# A nanobody against nucleoredoxin-like protein 2

A tryptophan on a helix is the landmark of this site on nucleoredoxin-like protein 2 from Limulus polyphemus, and around it lie other hydrophobic residues and a cluster of glutamates. The binder is a nanobody (VHH). Every structure and every change in binding described here is computed, and none is measured.

Target sequence: MELIKETKLIKRDKSEVEAKEFLRNKDLVGFFFGNRSCPWCLGFTSYLDDIYLKLQKQGASFEVVLISSDDKEEAMFGYMDQMEIGWPAIPFNSDVRQKLIQLYDVQAIPALIVVKKDGTVVTKDGVEELEEKEVEAFSEWSR

Starting nanobody: EVQLVESGGGLVQAGGSLRLSCVASGIISEGNPLAWYRQPPGNERDWVATIYHSVGAYADSVKGRFTVSRDNAKNTLYLQMNSLEPEDTATYYCWDRYNDIWGQGTLVTVSS

Co-folded model of the target and the binder:
Amino acid sequence: MELIKETKLIKRDKSEVEAKEFLRNKDLVGFFFGNRSCPWCLGFTSYLDDIYLKLQKQGASFEVVLISSDDKEEAMFGYMDQMEIGWPAIPFNSDVRQKLIQLYDVQAIPALIVVKKDGTVVTKDGVEELEEKEVEAFSEWSR
Amino acid sequence: EVQLVESGGGLVQAGGSLRLSCVASGIISEGNPLAWYRQPPGNERDWVATIYHSVGAYADSVKGRFTVSRDNAKNTLYLQMNSLEPEDTATYYCWDRYNDIWGQGTLVTVSS
Repeated sequence: MELIKETKLIKRDKSEVEAKEFLRNKDLVGFFFGNRSCPWCLGFTSYLDDIYLKLQKQGASFEVVLISSDDKEEAMFGYMDQMEIGWPAIPFNSDVRQKLIQLYDVQAIPALIVVKKDGTVVTKDGVEELEEKEVEAFSEWSR
Repeated sequence: EVQLVESGGGLVQAGGSLRLSCVASGIISEGNPLAWYRQPPGNERDWVATIYHSVGAYADSVKGRFTVSRDNAKNTLYLQMNSLEPEDTATYYCWDRYNDIWGQGTLVTVSS
């Protein structure tokens, strides 16, 4: 959490929000690592967004931030536009992208690292847990 | 060795419908996401739809027209394609995410 609190986040419409404000009072944050060229990432991104929207509708205290590993900024925004995701990304030119990959030892994509607001890691297996448990994964993460 | 075999492709007029099938040689667990991709002639392979349990996720270009489903008793993934357009012309592949295995593909041609 300390790596991200002083950065801006960028939405697919290219508007910016302060990360500390976007994440204020959120119990859980999902760091989603993916890119446009990964076959698994496209389908999972759509699925994650559907679950995210369901959780938001239920008033869940959960936010998602994209960490793109795309090789061009245009590819990152193309990915966000293609998937119509409603959650923001780490800016393409920010060194925070690589720092988060290193911090969580992300070896393969897609990856979803779920953390509490204090930075405690709840799971590094969020992708598999959502695939298995759908919205019930959030209930387990919240315990 | 797990194998995936697609079928149901063919020539269809714009506005028509086709149903593709993908049969797996092994047992497919409900938690194993299965997907359809397509490769238009001369282009890259594009994601079409993925099914997670009974929930389908779709590319914007096919939302409302295509429906993905699965019959785990038959180890079969389906793609119902309605309101087909010439832009849907492609070789369609199924993908087993957990085994990282692709089928050989089935050709769909949509004539104007």

Residues are numbered sequentially along each chain, without an antibody numbering scheme. At the start, the binder's W95 and R97 in CDR3 lie against the target's tryptophan, W40, while binder residues P33, Y52, H53 and Y98 gather around target E131. From the binder's framework, Y37 meets target P39 and W47 meets target L42.

Each step makes one mutation in the template, meaning the best design so far, and is compared with that template. All mutations are in the binder.

## The loops around the target's glutamates

Step 1. What does Y98E do, putting an acid in place of a CDR3 tyrosine?

Prediction: It comes out behind the template. Y98 forms a hydrogen bond with target E131, whereas the glutamate variant has no reliable bound position. Glutamate is normally charged and unable to donate that bond, and it probably repels E131 as well.

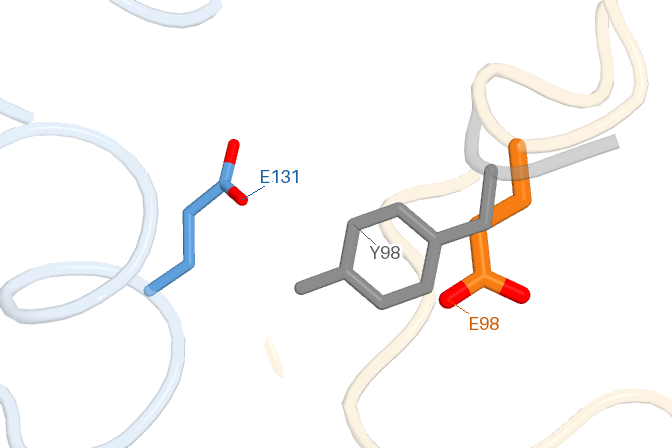
Y98E beside target E131, with the old side chain in gray, the new one in orange and the target in blue. Only one of the repeated predictions is pictured each time, with dashes for its possible hydrogen bonds; the text goes by what most predictions agree on, which may be fewer bonds.

Step 2. What happens when H53G removes a side chain from CDR2?

Prediction: The variant falls behind. H53 hydrogen-bonds to the backbone of target E131 and rests against target E134. With glycine, the arrangement of the complex is uncertain, plausibly because no side chain remains to reach those residues and the loop is more flexible.

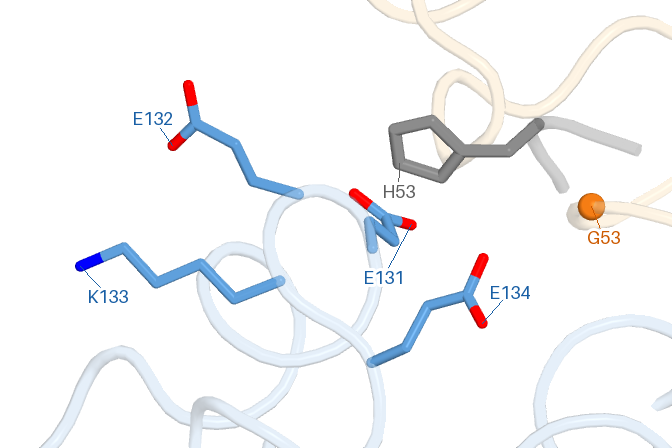
H53G with target residues E131, E132, K133 and E134.

Step 3. How does H53Y fare, with a larger ring at the same position?

Prediction: Tyrosine also comes out behind. No dependable model of the complex emerges to compare with histidine's contacts at target E131 and E134. Tyrosine can donate a hydrogen bond, but from farther out, so histidine's compact shape may be what fits.

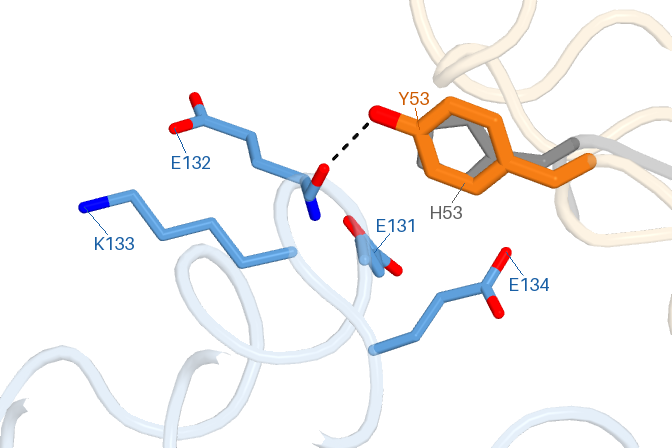
H53Y beside the target stretch from E131 to E134.

Step 4. What about Y98T, which offers a hydroxyl on a short side chain?

Prediction: The template stays ahead. The threonine variant cannot be placed on the target with confidence. Its hydroxyl lies close to the binder's backbone, likely too far from target E131 to replace the tyrosine's hydrogen bond.

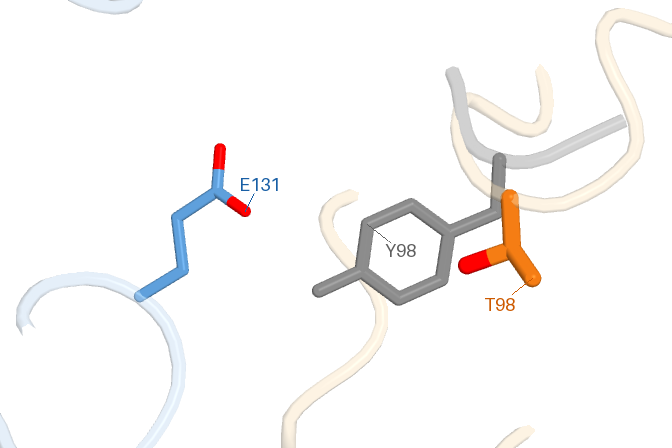
Y98T shown with target E131.

Step 5. In CDR1, what is the effect of P33H?

Prediction: This mutation ends up behind. P33 sits against target E131, and with histidine there the binder finds no well-defined position. Proline is compact and restrains the backbone, so a larger, polar ring could crowd the interface or alter the loop.

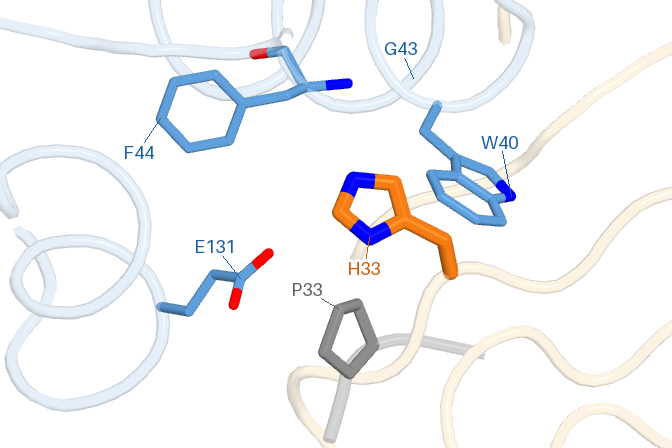
P33H among target residues W40, G43, F44 and E131.

## The edge of CDR2

Step 6. What does G56Q do, adding a polar side chain to CDR2?

Prediction: It comes out behind. G56 has no consistent contact with the target, and the glutamine variant's placement is unclear, so contacts do not explain the result.

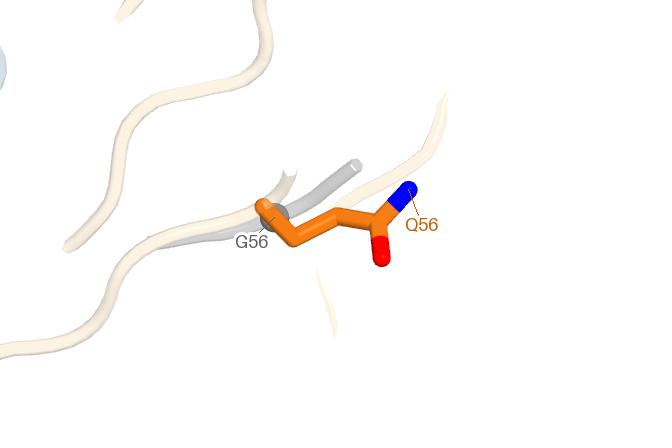
G56Q overlaid on the template's pose, with no target residue near enough to draw.

Step 7. And G56L, with a hydrophobic side chain there?

Prediction: Leucine trails the template too. Again there is no target contact to lose and no trustworthy complex to inspect. That polar and hydrophobic replacements both fall behind suggests the loop needs a backbone shape that glycine adopts most easily. The starting design remains the template.

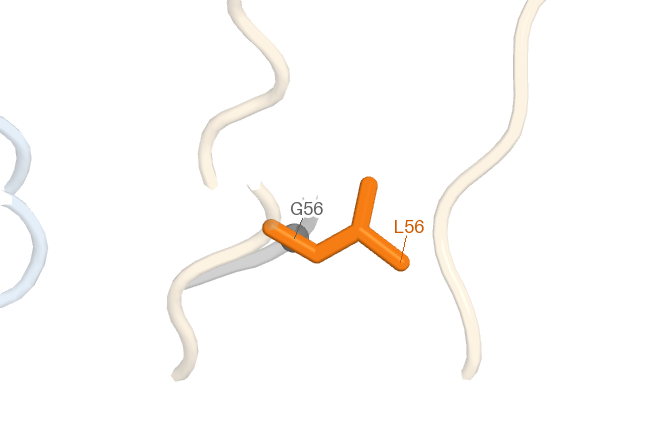
G56L overlaid on the template's pose, with no target residue within drawing range.

## CDR3 facing target W40 and E131

Step 8. What follows from W95M, which trades a rigid CDR3 ring system for a flexible chain?

Prediction: The variant comes out far ahead. M95 lies against target W40, as the tryptophan did, and new contacts appear elsewhere: binder A35 meets target W40, binder V55 meets target S46, and binder D60 meets target Q82. A reasonable inference is that slimmer methionine keeps the hydrophobic contact while letting the rest of the binder settle closer. W95M is carried forward in the new template.

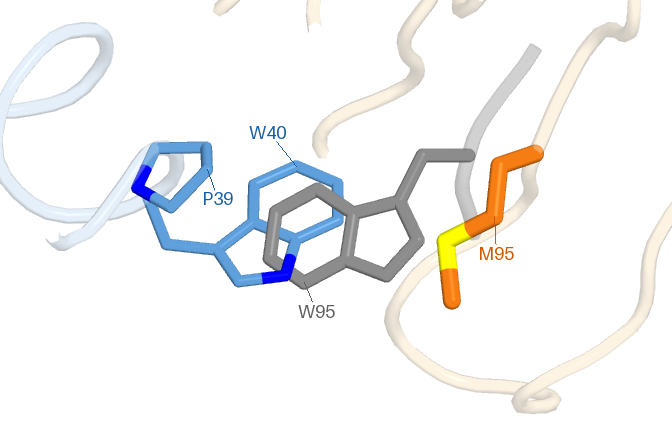
W95M next to target P39 and W40.

Step 9. How does this template respond to Y98L?

Prediction: The mutation puts it far behind. Y98 both hydrogen-bonds to target E131 and leans against it, while L98 keeps no lasting contact with the target. Binder Y52 also loses a hydrogen bond to the backbone of target W40. Shorter, nonpolar leucine seems a poor partner for a carboxylate, and Y98 stays.

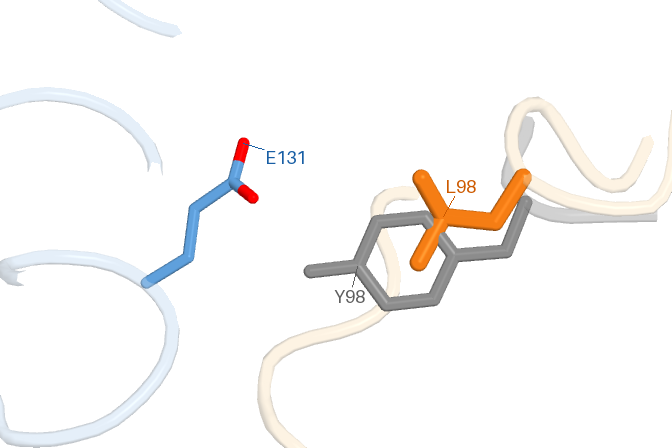
Y98L shown with target E131.

## CDR2 along the target helix

Step 10. What does V55Y do, placing a large aromatic side chain in CDR2?

Prediction: It comes out ahead. V55 touches target S46, Y47 and D50. Y55 keeps those contacts and adds hydrogen bonds to the side chain and backbone of S46, and its broad ring may cover the helix better than valine does.

Nearby contacts shift as well. Binder P33 gains contact with target E131 and binder W47 with target G43, and the hydrogen bond from binder Y52 moves from the backbone of target W40 to that of F44. Binder T50 lets go of target G43, and binder H53 of target Y47. V55Y joins W95M in the template.

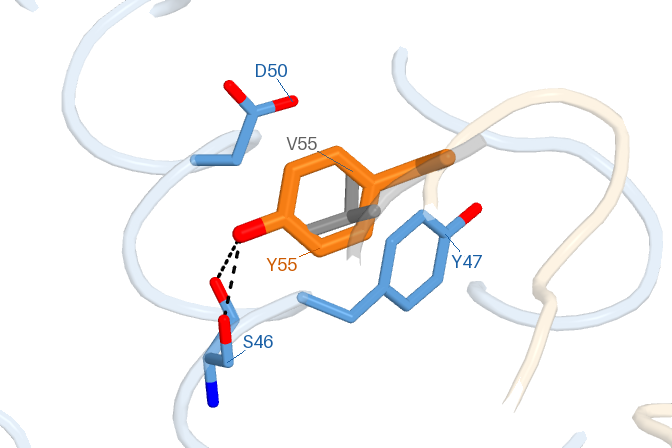
V55Y against target S46, Y47 and D50.

Step 11. What happens when Y55F takes the hydroxyl off that ring?

Prediction: The two designs come out about level. F55 still lies against target S46, Y47 and D50, but the hydrogen bonds to S46 are gone. This suggests that the gain over valine comes mostly from the ring, perhaps because hydrogen bonds at this spot merely replace bonds to water. The template keeps Y55.

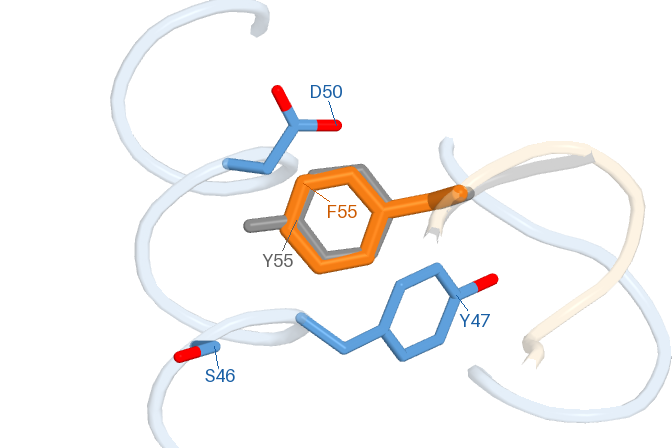
Y55F against target S46, Y47 and D50.

## The surface from target W40 to the glutamates

Step 12. What is the effect of R97P in CDR3?

Prediction: Proline lands far behind. In the template, R97 lies along target W40 and forms a salt bridge with target E131, while the variant has no clear way of sitting on the target. Proline lacks arginine's reach and charge, and it may also distort the loop.

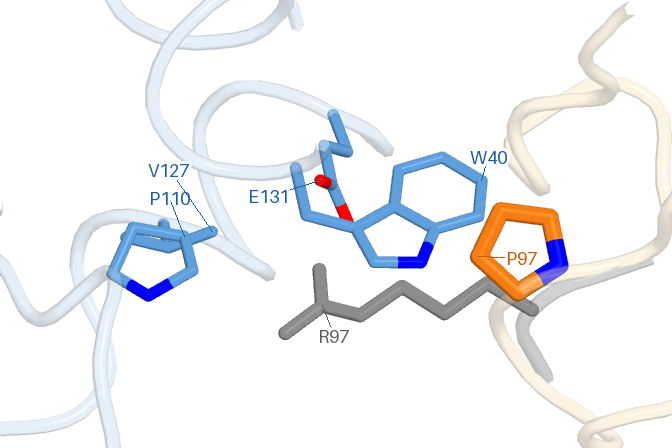
R97P overlaid on the template's pose, with target W40, P110, V127 and E131.

Step 13. How does H53L fare, with a nonpolar side chain of roughly similar size?

Prediction: It comes out far behind. H53 now hydrogen-bonds to the backbone of target E131 and E132 and touches E134, and the leucine variant gives no convincing complex. Taken with glycine and tyrosine, this points to a need for a hydrogen-bond donor at about histidine's reach.

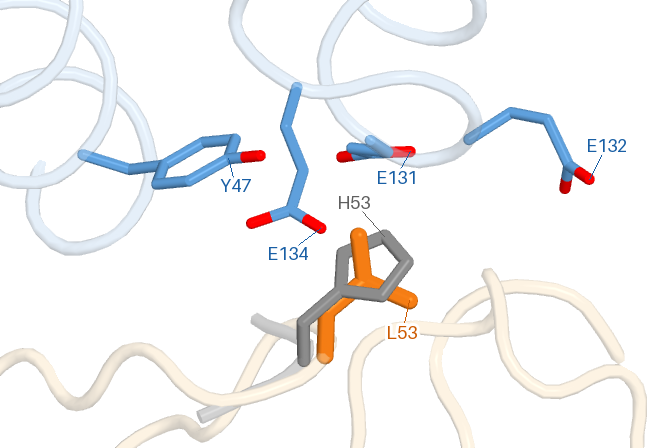
H53L overlaid on the template's pose, with target Y47, E131, E132 and E134.

Step 14. What about Y52L, at the neighboring CDR2 position?

Prediction: The template remains far ahead. Y52 contacts target G43, F44, Y47 and E131 and hydrogen-bonds to the backbone of F44. L52 reaches only Y47 and E131, and binder H53 loses its bond to the backbone of target E132. Because target G43 has no side chain, it probably leaves a hollow on the helix that tyrosine fills and leucine cannot.

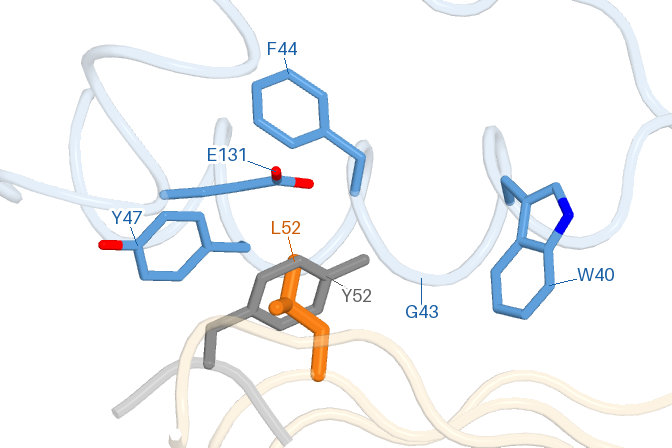
Y52L among target W40, G43, F44, Y47 and E131.

Step 15. What does P33N do, bringing a small amide into CDR1?

Prediction: The design drops far behind. P33 rests against target W40 and E131 in this template, and the asparagine variant's position is unresolved. Since asparagine is smaller than the histidine tried earlier, bulk alone is an unlikely explanation. Proline's nonpolar ring or its rigidity may be what matters.

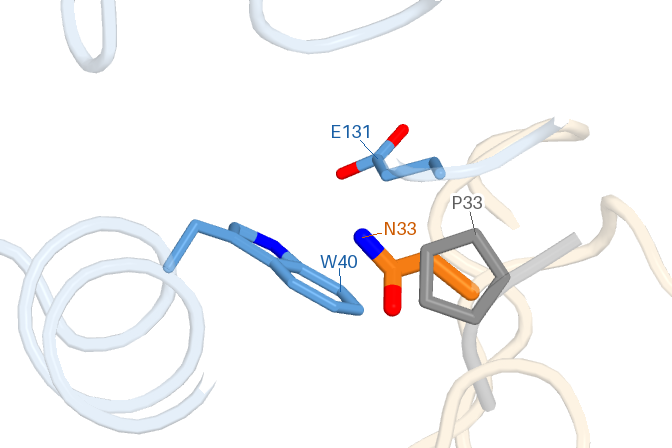
P33N overlaid on the template's pose, with target W40 and E131.

Step 16. What happens when R97E reverses a charge in CDR3?

Prediction: Glutamate comes out far behind. Arginine spans target W40 and E131, but no reliable complex is found for the variant. An acid here would likely turn the salt bridge into a repulsion. Both replacements at this position remove a long, positive side chain, which may be their shared weakness.

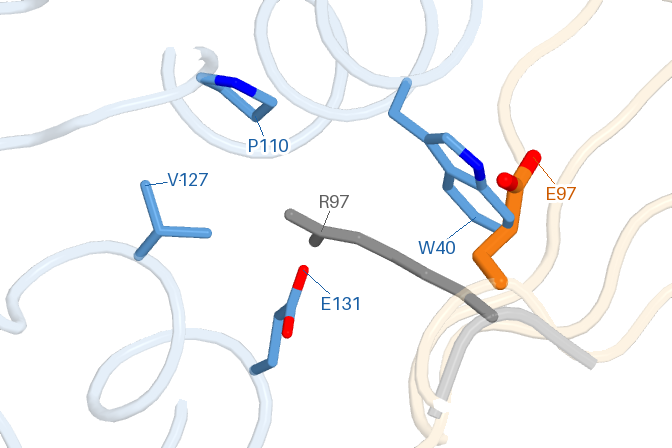
R97E overlaid on the template's pose, with target W40, P110, V127 and E131.

Step 17. How does Y52D fare, with a short acid facing the target helix?

Prediction: It falls far behind. The tyrosine's contacts with target G43, F44, Y47 and E131 give way to an uncertain placement. Like leucine, aspartate lacks the ring and its reach, and it would probably also bury a negative charge close to E131.

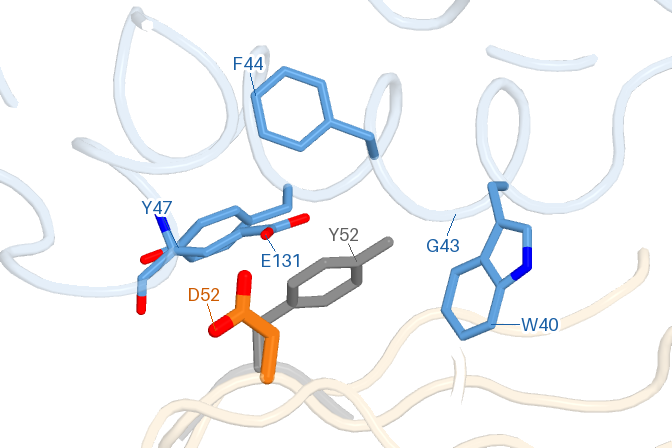
Y52D overlaid on the template's pose, with target W40, G43, F44, Y47 and E131.

Step 18. What does Y98F do, removing the hydroxyl from the CDR3 tyrosine?

Prediction: Phenylalanine comes out far behind. Its side chain cannot make the hydrogen bond to target E131, and the variant has no well-supported bound position. Because the ring is retained, the hydroxyl appears to be the crucial part. The same change makes little difference at binder position 55, so the worth of a hydrogen bond seems to depend on its partner and surroundings.

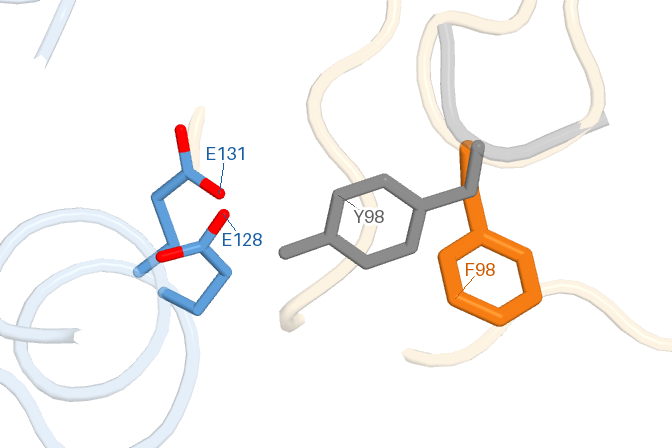
Y98F with target E128 and E131.

## The whole interface

The best design carries W95M/V55Y. It comes out far ahead of the starting nanobody in the prediction, and its interface is modelled with confidence.

Final nanobody: EVQLVESGGGLVQAGGSLRLSCVASGIISEGNPLAWYRQPPGNERDWVATIYHSYGAYADSVKGRFTVSRDNAKNTLYLQMNSLEPEDTATYYCMDRYNDIWGQGTLVTVSS

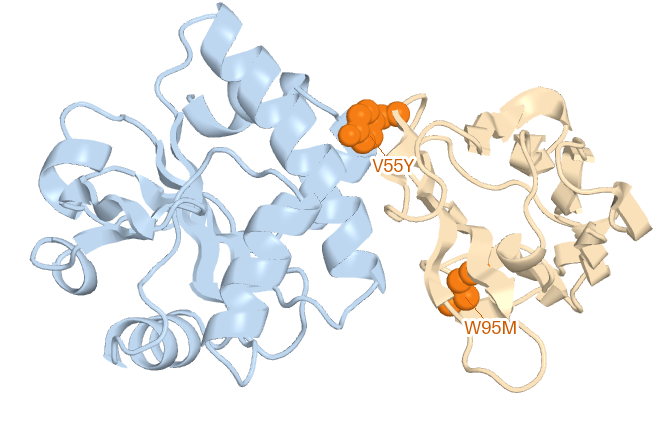
The whole final complex, with the target in pale blue, the binder in pale orange and the side chains changed by W95M/V55Y as orange spheres.

What does this target want from a binder?

Around target W40, the predictions favor close hydrophobic packing, with flexible methionine preferred to tryptophan at binder position 95. In the final model, binder P33, A35, T50 and R97 surround W40. M95 is not among that model's steady contacts, so its benefit may lie in making room. The binder's framework residues Y37 and W47 cover neighboring target P39.

Along the target helix from G43 to D50, the predictions favor aromatic rings: tyrosine at binder position 52, and either tyrosine or phenylalanine at 55. At the target's glutamates they favor well-placed donors and positive charge, with binder H53 reaching the backbone of E131 and E132, binder R97 pairing with E131, and the hydroxyl of binder Y98 bonding to the same residue.

The predictions weigh against acids at binder positions 52, 97 and 98, against replacing the hydrogen-bonding side chains at 52, 53, 97 and 98 with nonpolar ones, and against glycine or tyrosine at 53. They also favor keeping the binder's P33 and G56, which may hold their loops in shape, even though G56 makes no steady contact with the target.